# Modelling a nanobody interface with LIPT2

The target is the mitochondrial octanoyltransferase LIPT2, with the sequence: MSTPARRKILQYCNLGRLRYDKALEIQEQQVQTQLQALDSRKSDGDSHPSPDVLFLVEHEPVYTAGLRKNEFTEVDEGFLRTKGADFHRTNRGGLITFHGPGQLVAYPILNLQRYKPSVRWYVCQLEEVLIKTCQELGVESSRTENTGIWVEGSRKVAAIGLNCRKYITSHGVALNCDTDLTWFGHIVPCGLQGLGVTSLTKERGKHTPINSVVPVFLDKFAEVFNVELEELPFNEPGALNDKVAMKAIIH

The starting binder is a nanobody (VHH) of 123 residues: QVQLQESGGGLVQAGSSLRLACAATGSTSGIIVMGWYRQAPGKQRGMVAIIIDEDYPDYADSVKGRFTISRDNAKNTVYLQMNSLKPEDTATYYCHAAKQVLFRGTDVDFHYWGQGTQVTVSS

The site on the target centres on a strand running from Ile160 to Arg165. Around it lie a helix bearing Val119, Arg120, Val123 and Glu127, and loops containing Leu67 and Arg68, Asn91 to Gly94, and Arg143 to Gly148. The binder's CDR3 pairs with the strand through backbone hydrogen bonds, while CDR1 and CDR2 meet the Leu67 loop. Numbering is sequential along each chain and follows no antibody scheme.

All structures and binding effects described here are inferred by computation, not observed in experiments. Each design makes several replacements in the incumbent, the best binder so far, so an outcome belongs to the whole set.

## CDR3 along the strand and its neighbouring loops

I32T/I52V/R104L/D109N is predicted to destabilize the complex severely. In the starting binder, Ile32 rests against the target's Arg68, and Arg104 forms a salt bridge with the target's Glu127, which leucine cannot do. The variant has no reliable docked structure, so the loss cannot be traced to particular contacts.

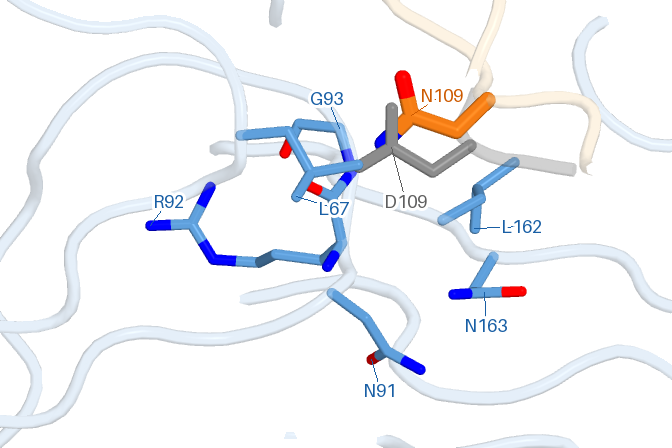
D109N beside target Asn91, Arg92 and Gly93, with the old side chain gray, the new one orange and target residues blue. Dashes in these pictures mark polar contacts in a single prediction; only those that persist from model to model count as bonds in the text.

With I32L/I52L/R104Q/F110D, predicted affinity is much lower, and again no dependable binding geometry emerges. Besides neutralizing binder position 104, the design puts a carboxylate where Phe110 lay against the target's Val119 and Cys164. Charge is plausibly unwelcome on that nonpolar patch.

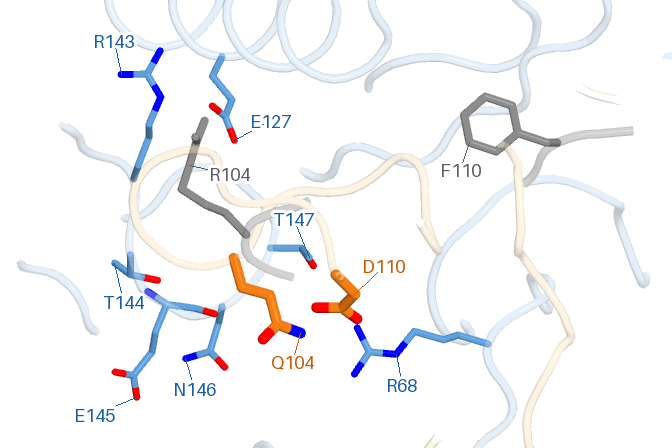
R104Q and F110D, with target residues including Glu127, Arg143 and Thr147.

A98I/D107P/D109N improves the modelled interface and becomes the incumbent. Binder Pro107 gives up the aspartate's hydrogen bonds to the backbone of target Gly94 and Leu162, lying instead against Gly93, Gly94 and Thr147. Asn109 preserves the strand pairing and bonds to the backbone of target Asn91 and Arg92 in place of Gly93, perhaps because an amide can donate hydrogen bonds to carbonyls. Ile98 only grazes the target. Elsewhere, binder Asp58 gains a salt bridge to target Arg89, and binder Gln100 a hydrogen bond to target Arg68.

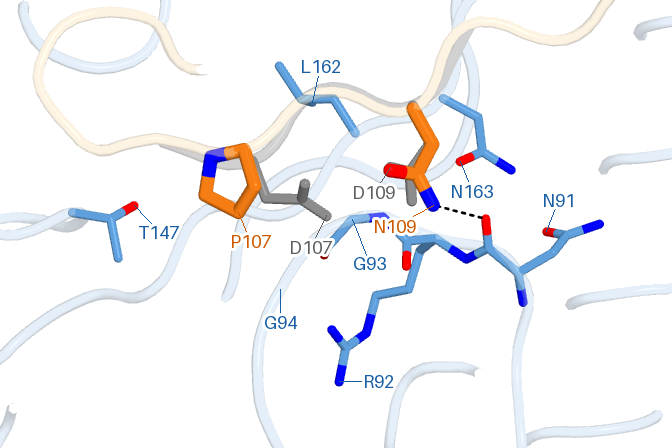
D109N and D107P among target Asn91 to Gly94, Thr147 and Leu162.

## The helix face and the glycine loop

I32S/E54K/F103I leaves predicted affinity essentially unchanged and is not retained. Binder Ser32 still touches target Arg68, and position 54 has no persistent partner with either charge. Ile103 covers the same helix residues as the phenylalanine, target Val119, Arg120 and Val123, suggesting that no ring is needed there. Binder Thr106 loses its hydrogen bond to target Thr147 without evident cost.

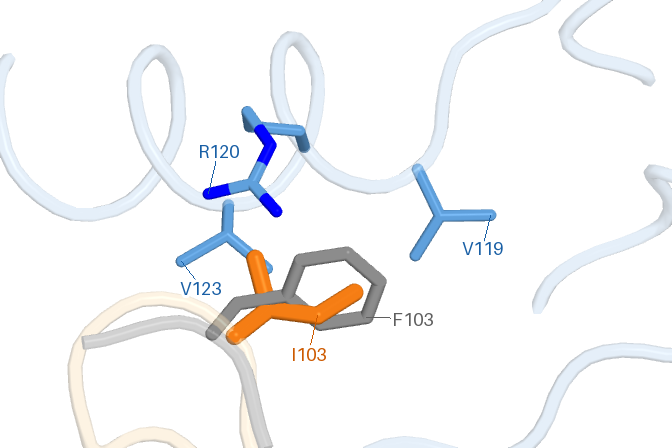
F103I against target Val119, Arg120 and Val123.

The modelled interface is about as good after D58G/F103V/P107T, so the incumbent stands. The binder loses its bridge to target Arg89, which therefore seems dispensable. The shorter Val103 still reaches target Arg120 and Val123, though not Val119, and Thr107 trades some of the proline's packing for a hydrogen bond to the backbone of target Gly94.

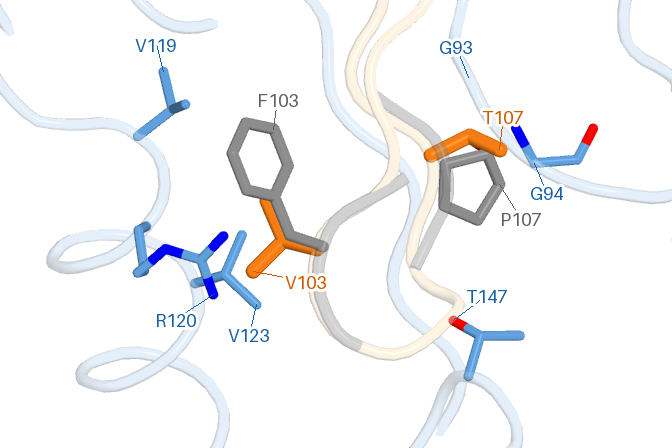
P107T and F103V with target Gly93, Gly94, Thr147, Val119, Arg120 and Val123.

D58T/R104K/N109Y is predicted to bind more weakly. Although still positive, binder Lys104 does not reproduce the bridge to target Glu127, and the Arg89 bridge also goes. Tyr109 finds a hydrogen bond to target Glu71 but gives up those to the Asn91 and Arg92 backbone. The specific geometry of arginine and asparagine may matter more than charge or bulk.

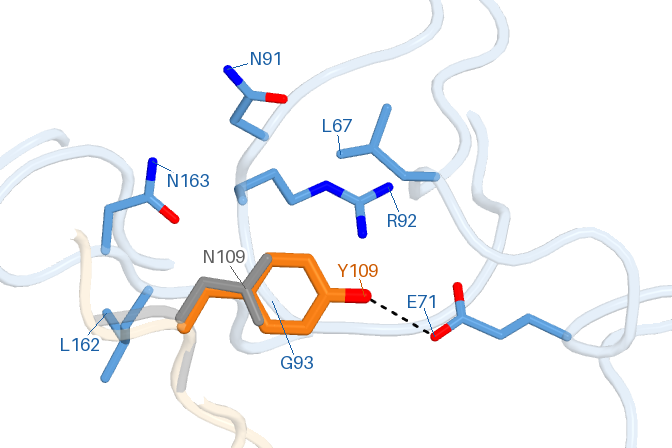
N109Y near target Glu71, Asn91, Arg92 and Gly93.

## The Leu67 loop and the edges of the strand

Under V33Y/I52W/H111Y the modelled interface deteriorates sharply. Binder Trp52 spans target Leu67 and Arg68, but Tyr33 only brushes the leucine that valine packed against. Tyr111 keeps the main-chain pairing with target Cys164 while losing the histidine's hydrogen bonds to Asn163 and the Asn91 backbone. Larger rings appear to be poor substitutes for these closer fits.

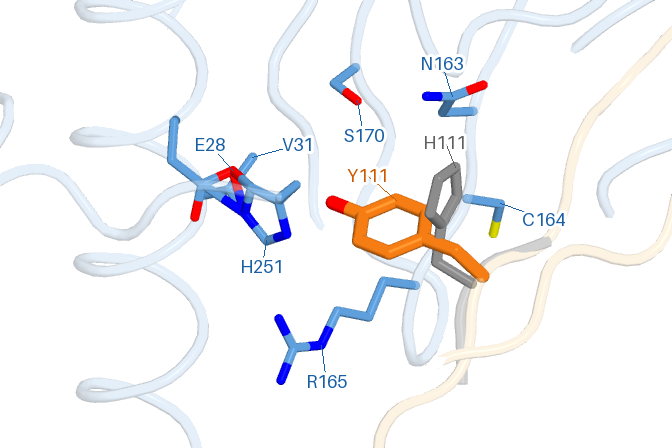
H111Y with target residues including Asn163, Cys164 and Arg165.

Predicted affinity is far lower for I32E/P107T/F110Y. Binder Glu32 gains a salt bridge to target Arg68, and Tyr110 keeps the phenylalanine's partners. However, Thr107 now touches only target Gly93, and the binder's links from Asp58 to Arg89 and from Gln100 to Arg68 disappear. These changes do not readily explain so large a decline.

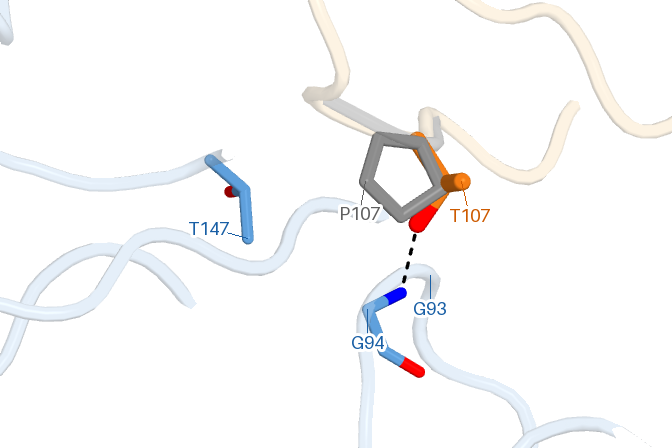
P107T beside target Gly93, Gly94 and Thr147.

V33T/D58Y/N109V is predicted to destabilize the complex markedly. Binder Thr33 disengages from target Leu67, and Tyr58 finds no partner. Val109 maintains the strand pairing but has no polar side chain to offer the backbone of target Asn91 and Arg92, and binder His111 also lets go of that backbone. Weaker anchoring to this loop is a likely contributor.

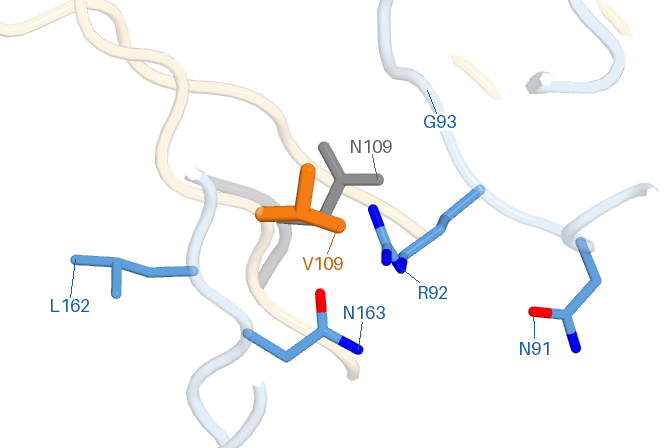
N109V between target Asn91 to Gly93 and Leu162 and Asn163.

## Charged partners and nonpolar surfaces

D53S/Y56W/R104F is predicted to bind more weakly. Binder Trp56 gains packing on target Lys69 and Phe72, and Phe104 settles on Arg120, Val123 and Cys124 of the target helix. The replaced Asp53 and Arg104, however, formed salt bridges to target Arg68 and Glu127, and the added nonpolar contact apparently does not compensate.

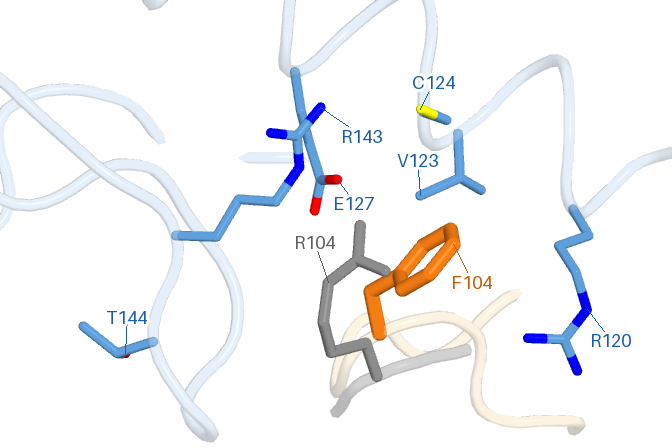
R104F among target Arg120, Val123, Cys124, Glu127 and Arg143.

For I32L/I52L/I98T/R104T, predicted affinity is much lower, and the binder cannot be placed with confidence. Threonine is too short and lacks the charge to mimic Arg104 at target Glu127. All the designs that have lost a reliable placement change binder positions 32, 52 and 104 together, so those effects cannot be separated.

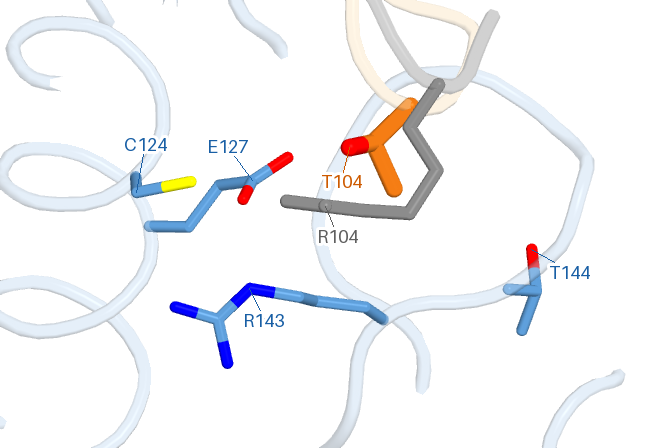
R104T with target Cys124, Glu127, Arg143 and Thr144.

The modelled interface deteriorates with V33A/F103V/V108F. Binder Ala33 no longer reaches target Leu67, and Val103 again misses target Val119. Phe108 extends beyond the valine's partners, target Val119 and Leu162, to Tyr122, Val123, Asn163 and Cys164. Either the ring crowds the space between helix and strand, or its gains are outweighed by the other losses.

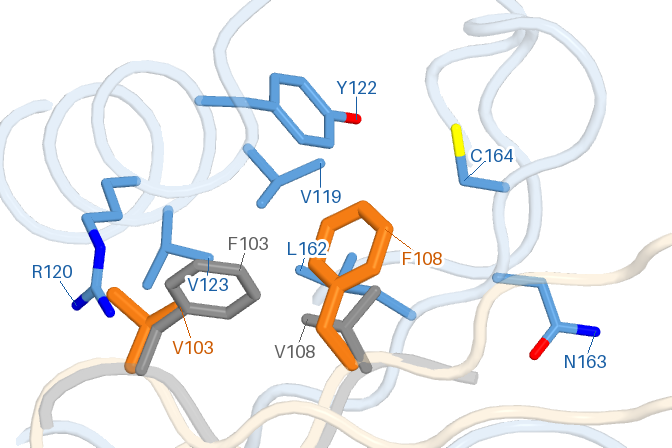
V108F and F103V near target Val119, Tyr122, Val123 and Leu162 to Cys164.

I52A/T106H/F110M makes no appreciable difference to predicted affinity and is set aside. Binder His106 retains the threonine's contacts and adds hydrogen bonds to target Glu127 and the Gly148 backbone. Met110 covers target Val119 and Cys164 as phenylalanine did, while Ala52 shifts from target Leu67 to Arg68. The new polar bonds may simply offset their desolvation cost or a loss elsewhere.

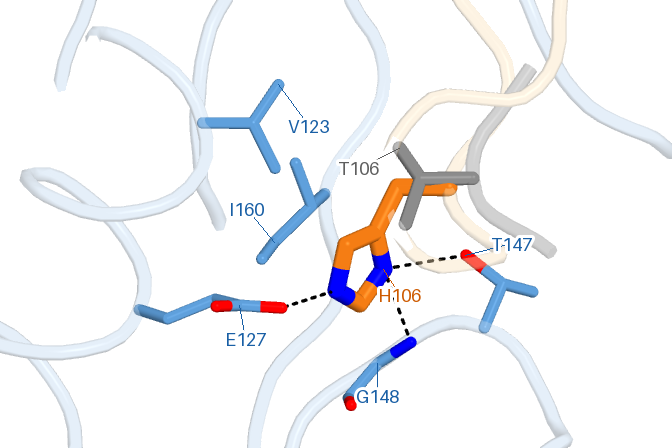
T106H among target Val123, Glu127, Thr147, Gly148 and Ile160.

## The Tyr167 patch and the CDR2 contacts

I52T/P57T/F103I/F110W is predicted to stabilize the complex and becomes the incumbent. Binder Trp110 keeps target Val119 and Cys164 and also reaches Tyr167, a plausible benefit of its broader ring. In CDR2, Thr52 lies against target Arg68, Ile50 takes over the packing on Leu67, and Glu54 gains a hydrogen bond to the Lys69 backbone. Ile103 stays on the target helix, and Thr57 makes no lasting contact.

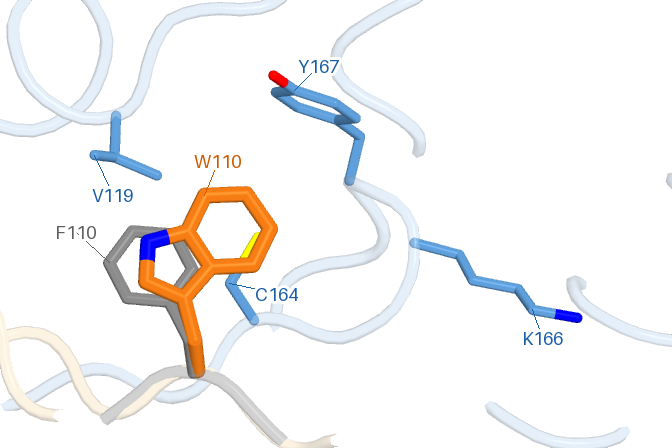
F110W against target Val119, Cys164, Lys166 and Tyr167.

Predicted affinity is lower after I32S/D55G/Q100I/W110F. Returning binder position 110 to phenylalanine forfeits target Tyr167, consistent with a useful role for tryptophan. Yet Ser32 also loosens its contact with target Arg68, and binder His111 loses its bond to the target's Asn91 backbone. Positions 55 and 100 have little or no contact before or after.

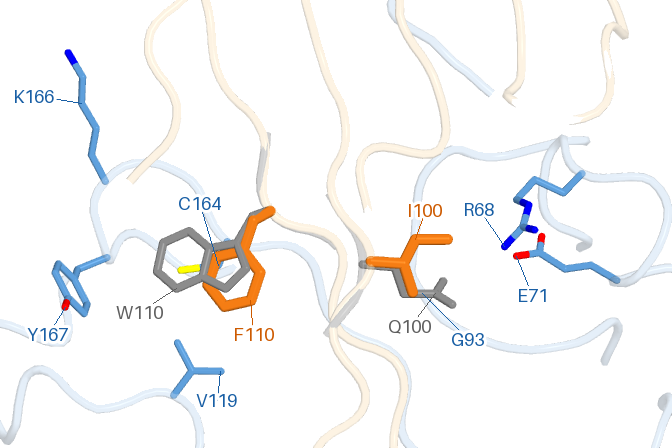
W110F and Q100I with target Val119, Cys164, Tyr167, Arg68 and Glu71.

I50H/D53Q/I103W/H111V is predicted to bind far more weakly. Binder His50 stays on target Leu67, and Trp103 adds contacts along the helix. Gln53 loses the bridge to target Arg68, although binder Glu54 takes it up, leaving the Lys69 backbone. Val111 retains only the main-chain pairing with target Cys164. As with tyrosine at this position, losing the histidine's hydrogen bonds may be costly.

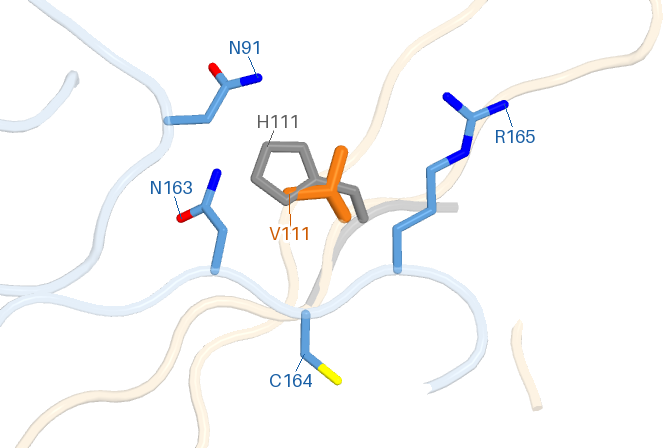
H111V beside target Asn91, Asn163, Cys164 and Arg165.

With T52N/E54P/T106N/P107A, the modelled interface deteriorates. Binder Asn106 adds hydrogen bonds to target Glu127 and the Gly148 backbone, and Ala107 regains the main-chain bond to Leu162 while leaving Gly94. In CDR2, Asn52 bonds to the backbone of target Leu67, but Pro54 loses Lys69 and the bridge from Asp53 to target Arg68 breaks. The CDR2 losses may outweigh the new bonds.

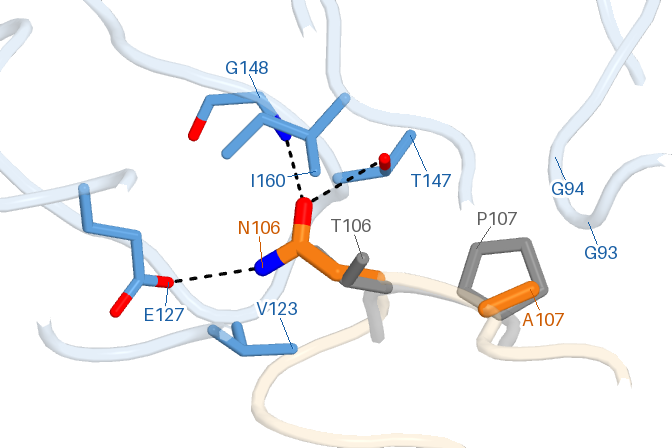
T106N and P107A with target Gly93, Gly94, Glu127, Thr147 and Gly148.

## What the target asks of a binder

The best design overall combines A98I/D107P/D109N with I52T/P57T/F103I/F110W and is predicted to bind much more tightly than the starting nanobody.

Its sequence is: QVQLQESGGGLVQAGSSLRLACAATGSTSGIIVMGWYRQAPGKQRGMVAIITDEDYTDYADSVKGRFTISRDNAKNTVYLQMNSLKPEDTATYYCHAIKQVLIRGTPVNWHYWGQGTQVTVSS

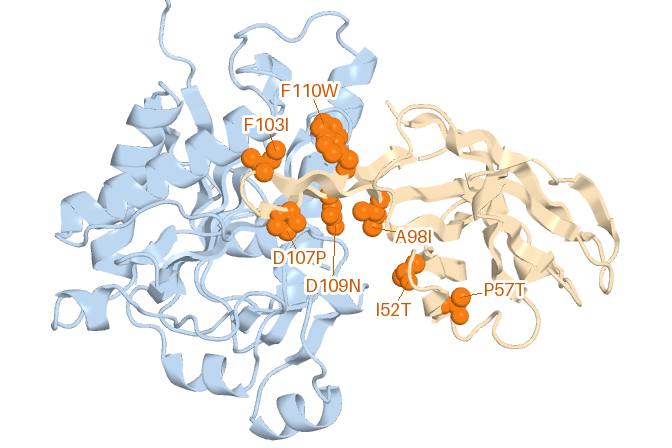
The whole final complex, with the target pale blue, the binder pale orange and side chains that differ from the start as orange spheres.

The predictions favor a CDR3 that pairs with target Leu162 and Cys164 and secures the adjacent loop with polar side chains. Binder Asn109 bonds to the backbone of target Asn91 and Arg92, His111 bonds to Asn91 and Asn163, and Pro107 fits against the glycines. The helix side suits a compact valine at binder position 108 and a large hydrophobe at 110, preferably a tryptophan that reaches target Tyr167. Positions 103 and 106 appear more permissive, accepting several nonpolar residues and threonine or histidine, respectively.

At the periphery, the predictions favor binder Arg104 paired with target Glu127, despite the target arginines nearby, along with Asp53 paired with target Arg68 and Val33 on target Leu67. Every design that replaces one of these, or Asn109 or His111, has lower predicted affinity, though always in company with other replacements. The models thus argue against surrendering those salt bridges and loop hydrogen bonds for extra bulk, or placing charge on the Val119 patch. Whether any of these designs binds in solution remains untested.